# Substitutions in a nanobody against a Bacillaceae RNA 2',3'-cyclic phosphodiesterase

The target was an RNA 2',3'-cyclic phosphodiesterase from Bacillaceae.

Target sequence: MAMHYFLALSLPNQIKKILNEWKQQQQLSFQSWVHWEDYHITLAFLGSAPPSSLHTIQQELEKAVYKWKPFSLQLQGLRTFGTSERPRVLWVDVKHSKELFTLQREVHTICEEAGVSLETRPYRPHITVARRWKGQGQLYDLQANEIEELYTASFSAEQLVLFETHPTETPKYKENFKISLHSHSS

Starting nanobody, numbered sequentially along the chain: DVQLVESGGGLVQPGGSLRLSCAASGFTFSLSLMGWFRQAPGKEREFIGAIDVKRGKPWYAYSEKGRFTISRDNSKNTLYLQMNSLRPEDTAVYYCAATDEPGVDVYDLDYWGQGTLVTVSS

The two are predicted to dock like this:
Amino acid sequence: MAMHYFLALSLPNQIKKILNEWKQQQQLSFQSWVHWEDYHITLAFLGSAPPSSLHTIQQELEKAVYKWKPFSLQLQGLRTFGTSERPRVLWVDVKHSKELFTLQREVHTICEEAGVSLETRPYRPHITVARRWKGQGQLYDLQANEIEELYTASFSAEQLVLFETHPTETPKYKENFKISLHSHSS
Amino acid sequence: DVQLVESGGGLVQPGGSLRLSCAASGFTFSLSLMGWFRQAPGKEREFIGAIDVKRGKPWYAYSEKGRFTISRDNSKNTLYLQMNSLRPEDTAVYYCAATDEPGVDVYDLDYWGQGTLVTVSS
């Protein structure tokens, strides 16, 4: 099986804990729930990019990282893709961040210059928590399933990670390499 | 209910060309992404490329640059795969796939066709 890769921001354990504790209180009938260790914000899907491209991408990310500083993100509640009544993806939104969109654009450029053709639809940052509603009725009143922290929790985006996808394992994603967004003044 | 029906497969000689079609029907909203995949016997399903339906901009898997072209005819809701300079290793079942969700990535598409067989041999 060819290994699939993606670049993402990893989340601090405190955010993963908030999401996991919220998840454990849910009685929503989704086909699959994302394991708490797998929560992330995707920057780029690379698919089965060859090892040489991944190596080039890592090198270019390491050169570029001194231009990037940690930046704040704030959760912005539950959203869905699909109809709100029978969603196919349940996800947590983040407040718009110019820094996140700039980072994603620069990561995309690095990947494409390394020969990996990438997604062309507009970037939609999000944290997926569940997939495919299968309850007997429709999902009503998504807001009734929120807790305050899903709107108020803030965190520093500090780590960019290349993940490997292992679809039969739990957790599904393994870190291949990690790059810390670092303040230079040391 | 969204349906995807591929057509245009068949037997072709090495070096030849073939154009696959995927007709999409049964949707109540615009599709966000359409793509082509293939699966050779005993191999994993392989991404070929996809197109942003709204913007009409395609992208391709690393391995398929240069020989294959993806295009779409909005008036017929049809996706095409033009394959040139075909080789025996291009023998596979070719699948069309799609999503109407803007946040669903190419490796997690919702709708799949049944596939069309392409055989490249002399």

Nothing was measured in a laboratory: every structure and outcome was a computational prediction.

## Asp100 to Leu

Asp100 to Leu, in CDR3, was predicted to enhance affinity greatly over the starting design, the initial template. Asp100 had formed a salt bridge with target Arg88, whereas Leu100 made a backbone hydrogen bond to target Arg121. The binder shifted, and its CDR2 residues Asp52 and Arg55 gained contacts on the target's Thr120–Arg121 loop. Because a backbone bond needs no particular side chain, leucine probably helped indirectly, by changing how CDR3 sat. This mutant became the template.

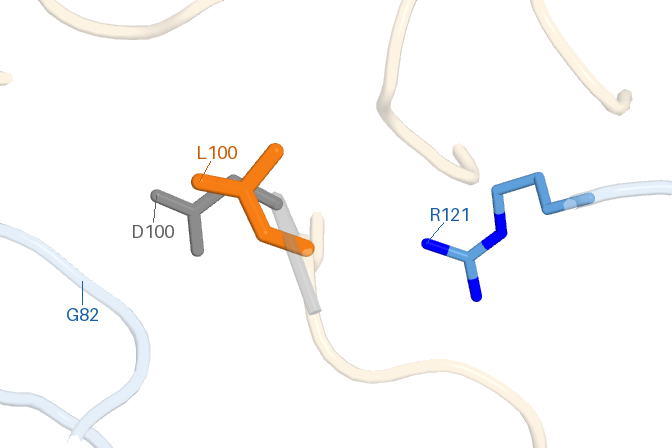
Asp100 to Leu, with the old side chain in gray overlaid on the new pose, the new one in orange, and target Gly82 and Arg121 in blue. Only one of the repeated predictions is pictured each time, with dashes for its possible hydrogen bonds; the text goes by what most predictions agree on, which may be fewer bonds.

## Leu100 to Glu

The predicted effect of Leu100 to Glu on affinity was detrimental. Glu100 lost the backbone bond to target Arg121 and found no lasting partner, and the binder moved, undoing the gains at Asp52 and Arg55. Both acidic residues thus trailed leucine, suggesting that negative charge suited this position poorly. Leu100 was retained.

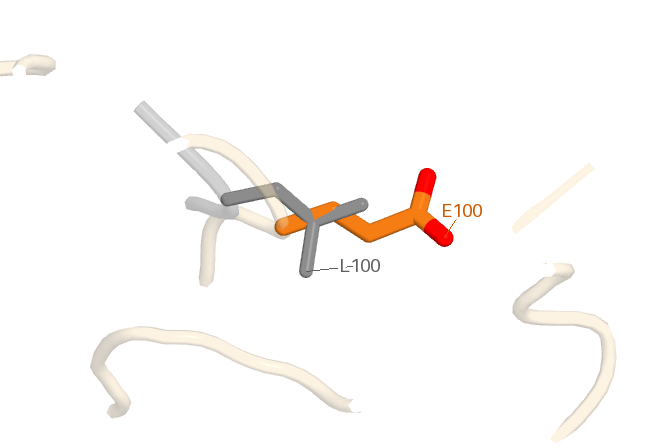
Leu100 to Glu, with no target residue near enough to show.

## Ser32 to Asp, Arg55 to Thr and Gly103 to Glu

Under Ser32 to Asp, Arg55 to Thr and Gly103 to Glu, modelled binding was much worse. In an altered pose, Asp32 in CDR1 formed a salt bridge with target Arg121, and Glu103 in CDR3 lay against target Phe81 and Arg124. However, the hydrogen bonds from Arg55 to target Thr120 and from the Gly103 backbone to target Glu119 disappeared. No single substitution could be blamed, and none was kept.

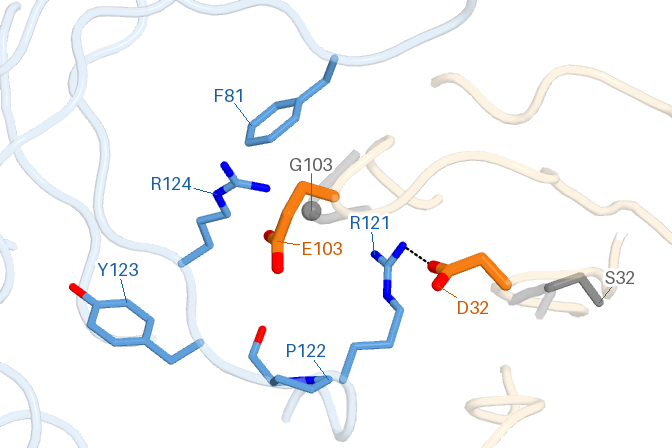
Gly103 to Glu and Ser32 to Asp, with target Phe81 and Arg121 through Arg124.

## Gly103 to Leu

The Gly103 to Leu mutant was expected to bind more weakly than the template. Glycine's backbone bond to target Glu119 gave way to glancing contacts with target Phe45, Glu119, Arg121 and His126. The binder shifted, and its Asp52 lost a hydrogen bond to the target Arg121 backbone. The added bulk apparently found no snug fit in this setting, and the template stood.

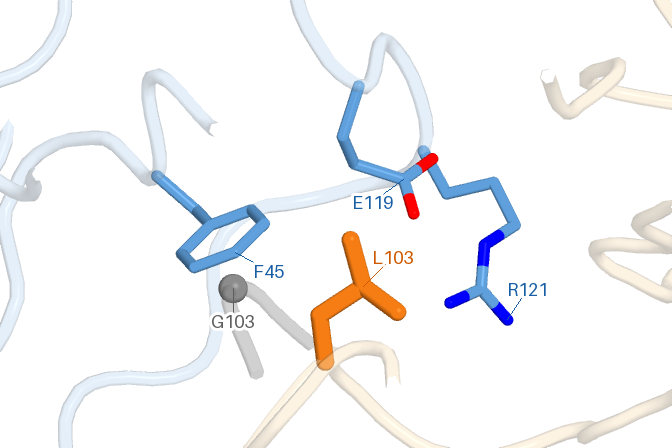
Gly103 to Leu, with target Phe45, Glu119 and Arg121.

## Asp105 to Tyr

Asp105 to Tyr, in CDR3, was predicted to reduce affinity relative to the template. Both residues rested against Phe45 on a target strand, but only aspartate hydrogen-bonded to target Thr165. The salt bridge from binder Asp108 to target Lys172 also went, as did the Leu100 backbone bond. An aromatic neighbor for Phe45 seemingly did not repay these polar losses, so Asp105 stayed.

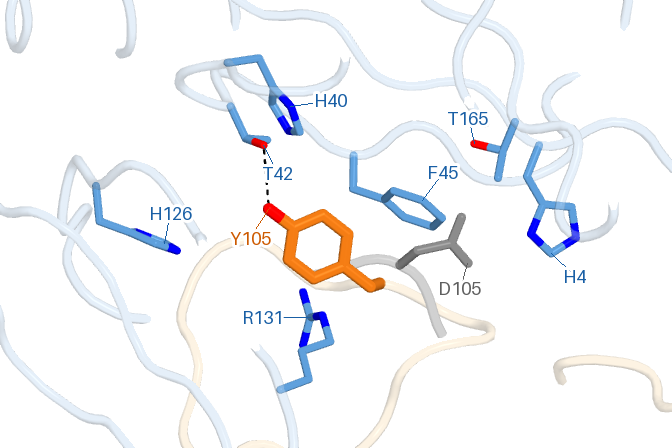
Asp105 to Tyr, among target residues including His4, Phe45 and Thr165.

## Leu33 to Glu, Val104 to Tyr and Asp105 to Gln

The computed effect of Leu33 to Glu, Val104 to Tyr and Asp105 to Gln on affinity was strongly detrimental. In the template, Leu33 leaned on target Arg121, Val104 grazed target Phe45 and Arg131, and Asp105 bonded to target Thr165. The mutant could not be placed reliably on the target, leaving no contacts to explain the loss. It was discarded.

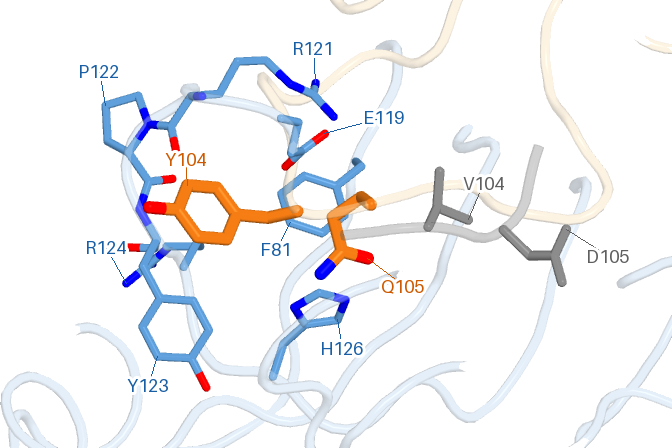
Val104 to Tyr and Asp105 to Gln overlaid on the template's pose, with target residues including Phe81, Arg121 and His126.

## Arg55 to Leu, Trp59 to Phe and Thr99 to Glu

With Arg55 to Leu, Trp59 to Phe and Thr99 to Glu, predicted binding was far worse. All three original residues had engaged one target loop: Arg55 at Thr120, Trp59 at Ser117 and Glu119, and the Thr99 backbone at Arg121. Disturbing them together may have loosened the hold on that loop, but the mutant's pose was too uncertain to tell. The template was unchanged.

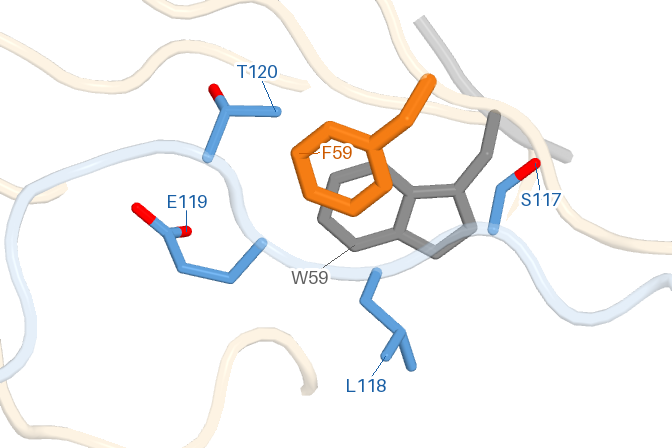
Trp59 to Phe, with target Ser117 through Thr120.

## Arg55 to Gly, Leu100 to Asp and Asp110 to Glu

The mutant combining Arg55 to Gly, Leu100 to Asp and Asp110 to Glu was expected to bind much more weakly than the template. Glu110 preserved aspartate's contacts with target Arg88, but Gly55 let go of target Thr120, and Asp100 only brushed target Gly82. Binder Glu101 also lost its contacts with target His126 and Thr128. The result fitted the earlier cost of an acid at position 100, although it did not isolate that substitution. None was carried forward.

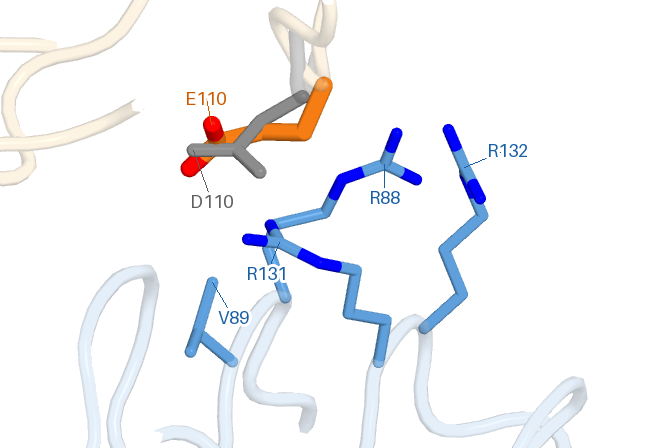
Asp110 to Glu, with target Arg88, Val89, Arg131 and Arg132.

## Tyr107 to Asn

Tyr107 to Asn, in CDR3, was predicted to enhance affinity over the template. Tyrosine had lain against Met1 and His4 at the target's N-terminal end, while asparagine hydrogen-bonded to His4. A compact polar group may have suited this histidine better than a large ring, even though binder Asp108 stopped packing against target Arg131. This mutant became the template, carrying Leu100 and Asn107.

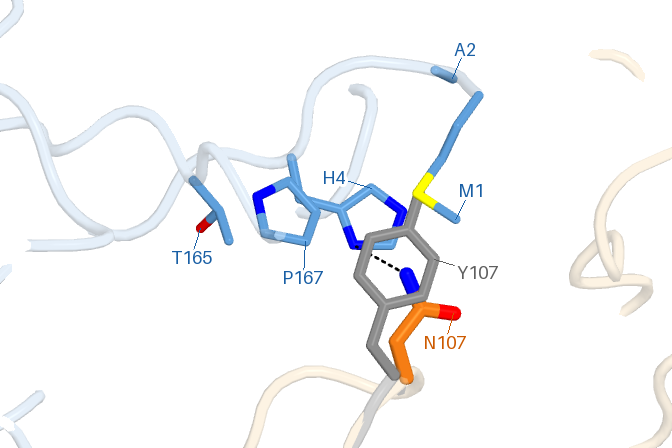
Tyr107 to Asn, with target residues including Met1, His4 and Pro167.

## Glu101 to Asp

The predicted effect of Glu101 to Asp on affinity was severely detrimental. From CDR3, Glu101 had contacted target Phe81 and Val89, hydrogen-bonded to target Arg121, His126 and Thr128, and formed a salt bridge with target Arg131. Asp101 met only target Gly82, and the binder shifted, losing the backbone bonds from Thr99 and Leu100 to Arg121. As the charge was unchanged, the shorter reach was the likely cause in this template. The mutant was set aside.

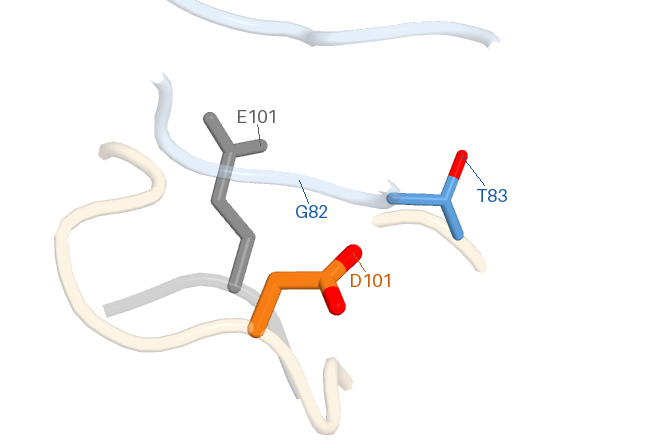
Glu101 to Asp, with target Gly82 and Thr83.

## Gly103 to Leu on the Asn107 template

Under Gly103 to Leu, now alongside Asn107, modelled binding was again worse. Leucine packed against target Phe45 but gave up the backbone bond to target Glu119. Binder framework residue Phe47 gained contacts with target His4 and Phe45, while binder Asp52 and Leu100 lost hydrogen bonds to target Thr120 and Arg121, respectively. The losses along that loop apparently outweighed the gains, and the template was retained.

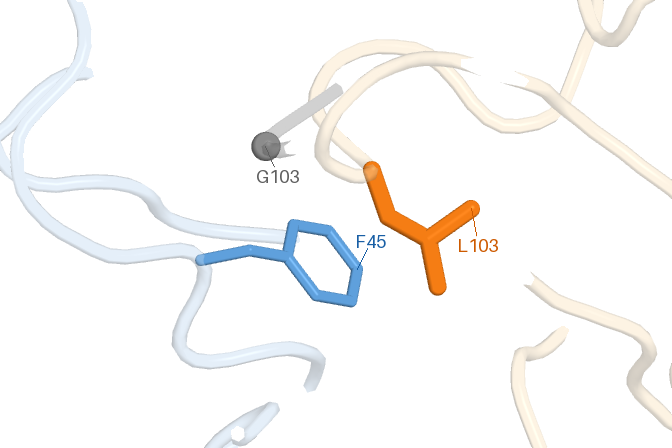
Gly103 to Leu, with target Phe45.

## Ser32 to Tyr

The Ser32 to Tyr mutant was computed to bind more weakly than the template. Like serine, tyrosine only skimmed target Arg121, so the local contacts did not explain the outcome. The ring may have acted by displacing the binder, whose Glu44 parted from target Met1 and whose Asp52 lost its bond to target Thr120. The substitution was dropped.

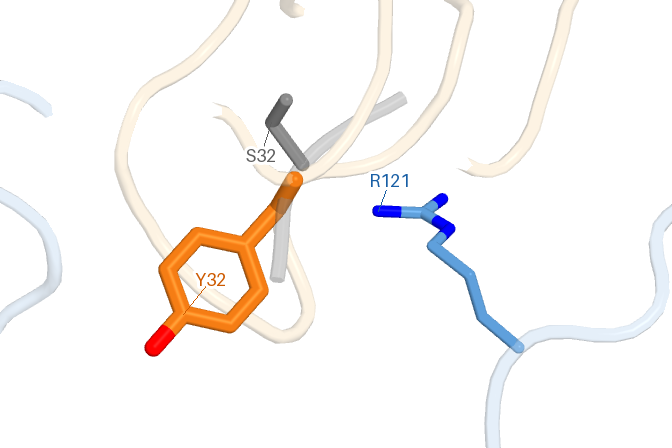
Ser32 to Tyr, with target Arg121.

## Asp52 to His

Asp52 to His, in CDR2, was predicted to reduce affinity sharply compared with the template. Aspartate had hydrogen-bonded to target Thr120 and sat against target Arg121. No dependable pose emerged for the mutant, but a bulkier, mostly neutral ring plausibly suited the space beside arginine less well than a small acid. Asp52 was kept.

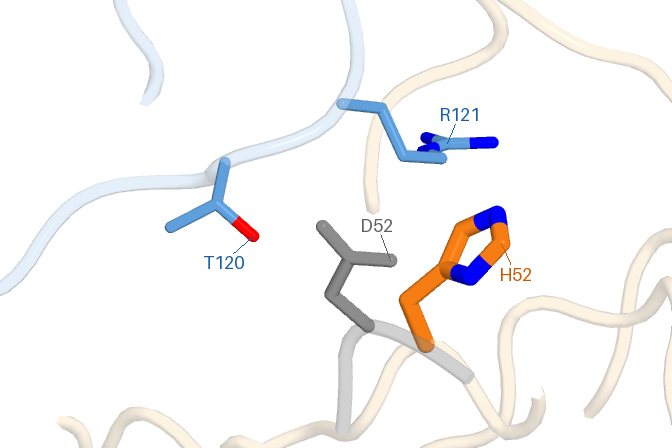
Asp52 to His, with target Thr120 and Arg121.

## Glu101 to Thr

The expected effect of Glu101 to Thr on affinity was detrimental. Threonine kept the packing against target Phe81 and Val89 and the backbone bond to target Arg121, but lost the polar links to target His126, Thr128 and Arg131. The surviving contacts may explain why it cost less than aspartate had. The template remained as it was.

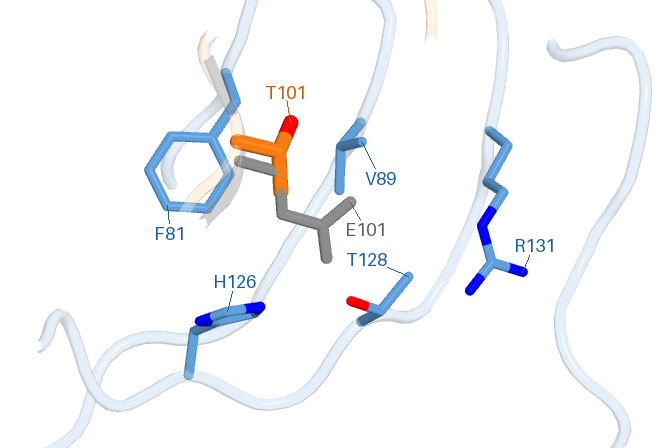
Glu101 to Thr, with target Phe81, Val89, His126, Thr128 and Arg131.

## Ser32 to Asp, Glu101 to Asp and Gly103 to Leu

Under Ser32 to Asp, Glu101 to Asp and Gly103 to Leu, predicted binding was better. In a shifted pose, Asp32 formed a salt bridge with target Arg121, while Asp101 retained only target Phe81 of glutamate's partners. Leu103 now nestled against target Trp91 and Arg124 and made a backbone hydrogen bond to target His126. In the binder framework, Glu44 reached target Pro167, and Phe47 met target His4 and Phe45.

Asp101 and Leu103 had each been unfavorable alone, so their effects depended on context. Possibly Asp32 secured Arg121 as the Thr99 and Leu100 backbone bonds were lost, letting CDR3 settle differently, but no mutant isolated its contribution. All three substitutions were kept.

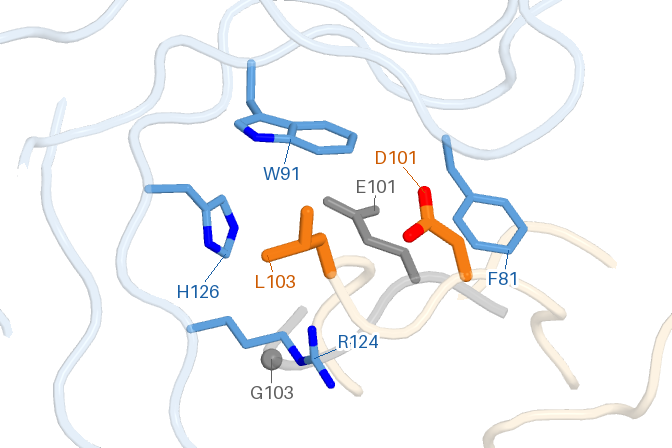
Glu101 to Asp and Gly103 to Leu, with target Phe81, Trp91, Arg124 and His126.

## The resulting design

The best design carried Asp32, Leu100, Asp101, Leu103 and Asn107. Its interface was modelled with confidence, and it was predicted to bind far better than the starting nanobody.

Final sequence: DVQLVESGGGLVQPGGSLRLSCAASGFTFSLDLMGWFRQAPGKEREFIGAIDVKRGKPWYAYSEKGRFTISRDNSKNTLYLQMNSLRPEDTAVYYCAATLDPLVDVNDLDYWGQGTLVTVSS

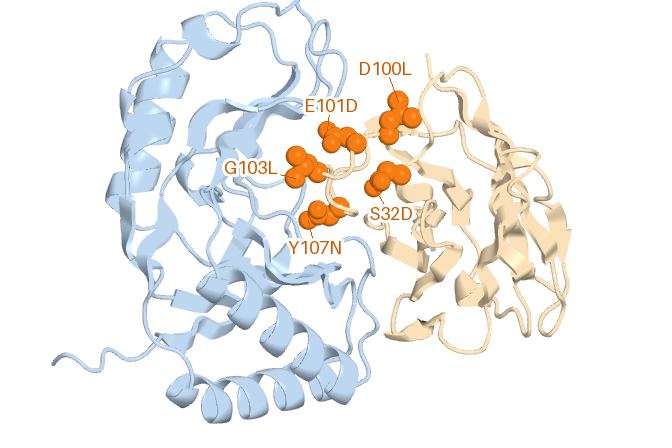
The whole final complex, with the target in pale blue, the binder in pale orange and side chains differing from the start as orange spheres.

The predictions favored a binder that held the target's Ser117–Arg121 loop, with small acids at binder positions 32 and 52 and Leu33 around the arginine, and Trp59 along the preceding residues. In CDR3, the favored design paired Asp108 and Asp110 with target Arg131 and Arg88, respectively, and set nonpolar Pro102, Leu103, Val104 and Val106 against target Phe81, Trp91, Val89 and Phe45. Many of these roles rested on modelled contacts alone. Single substitutions most directly supported leucine at 100, asparagine at 107 and aspartate at 52 and 105.

The predictions disfavored acids at binder position 100, histidine at 52 and tyrosine at 32 or 105. Positions 101 and 103 were best treated together: the long acid Glu101 went with Gly103, neither tolerated the lone replacements tried, and Asp101 with Leu103 was favored only as tested, in combination with Asp32.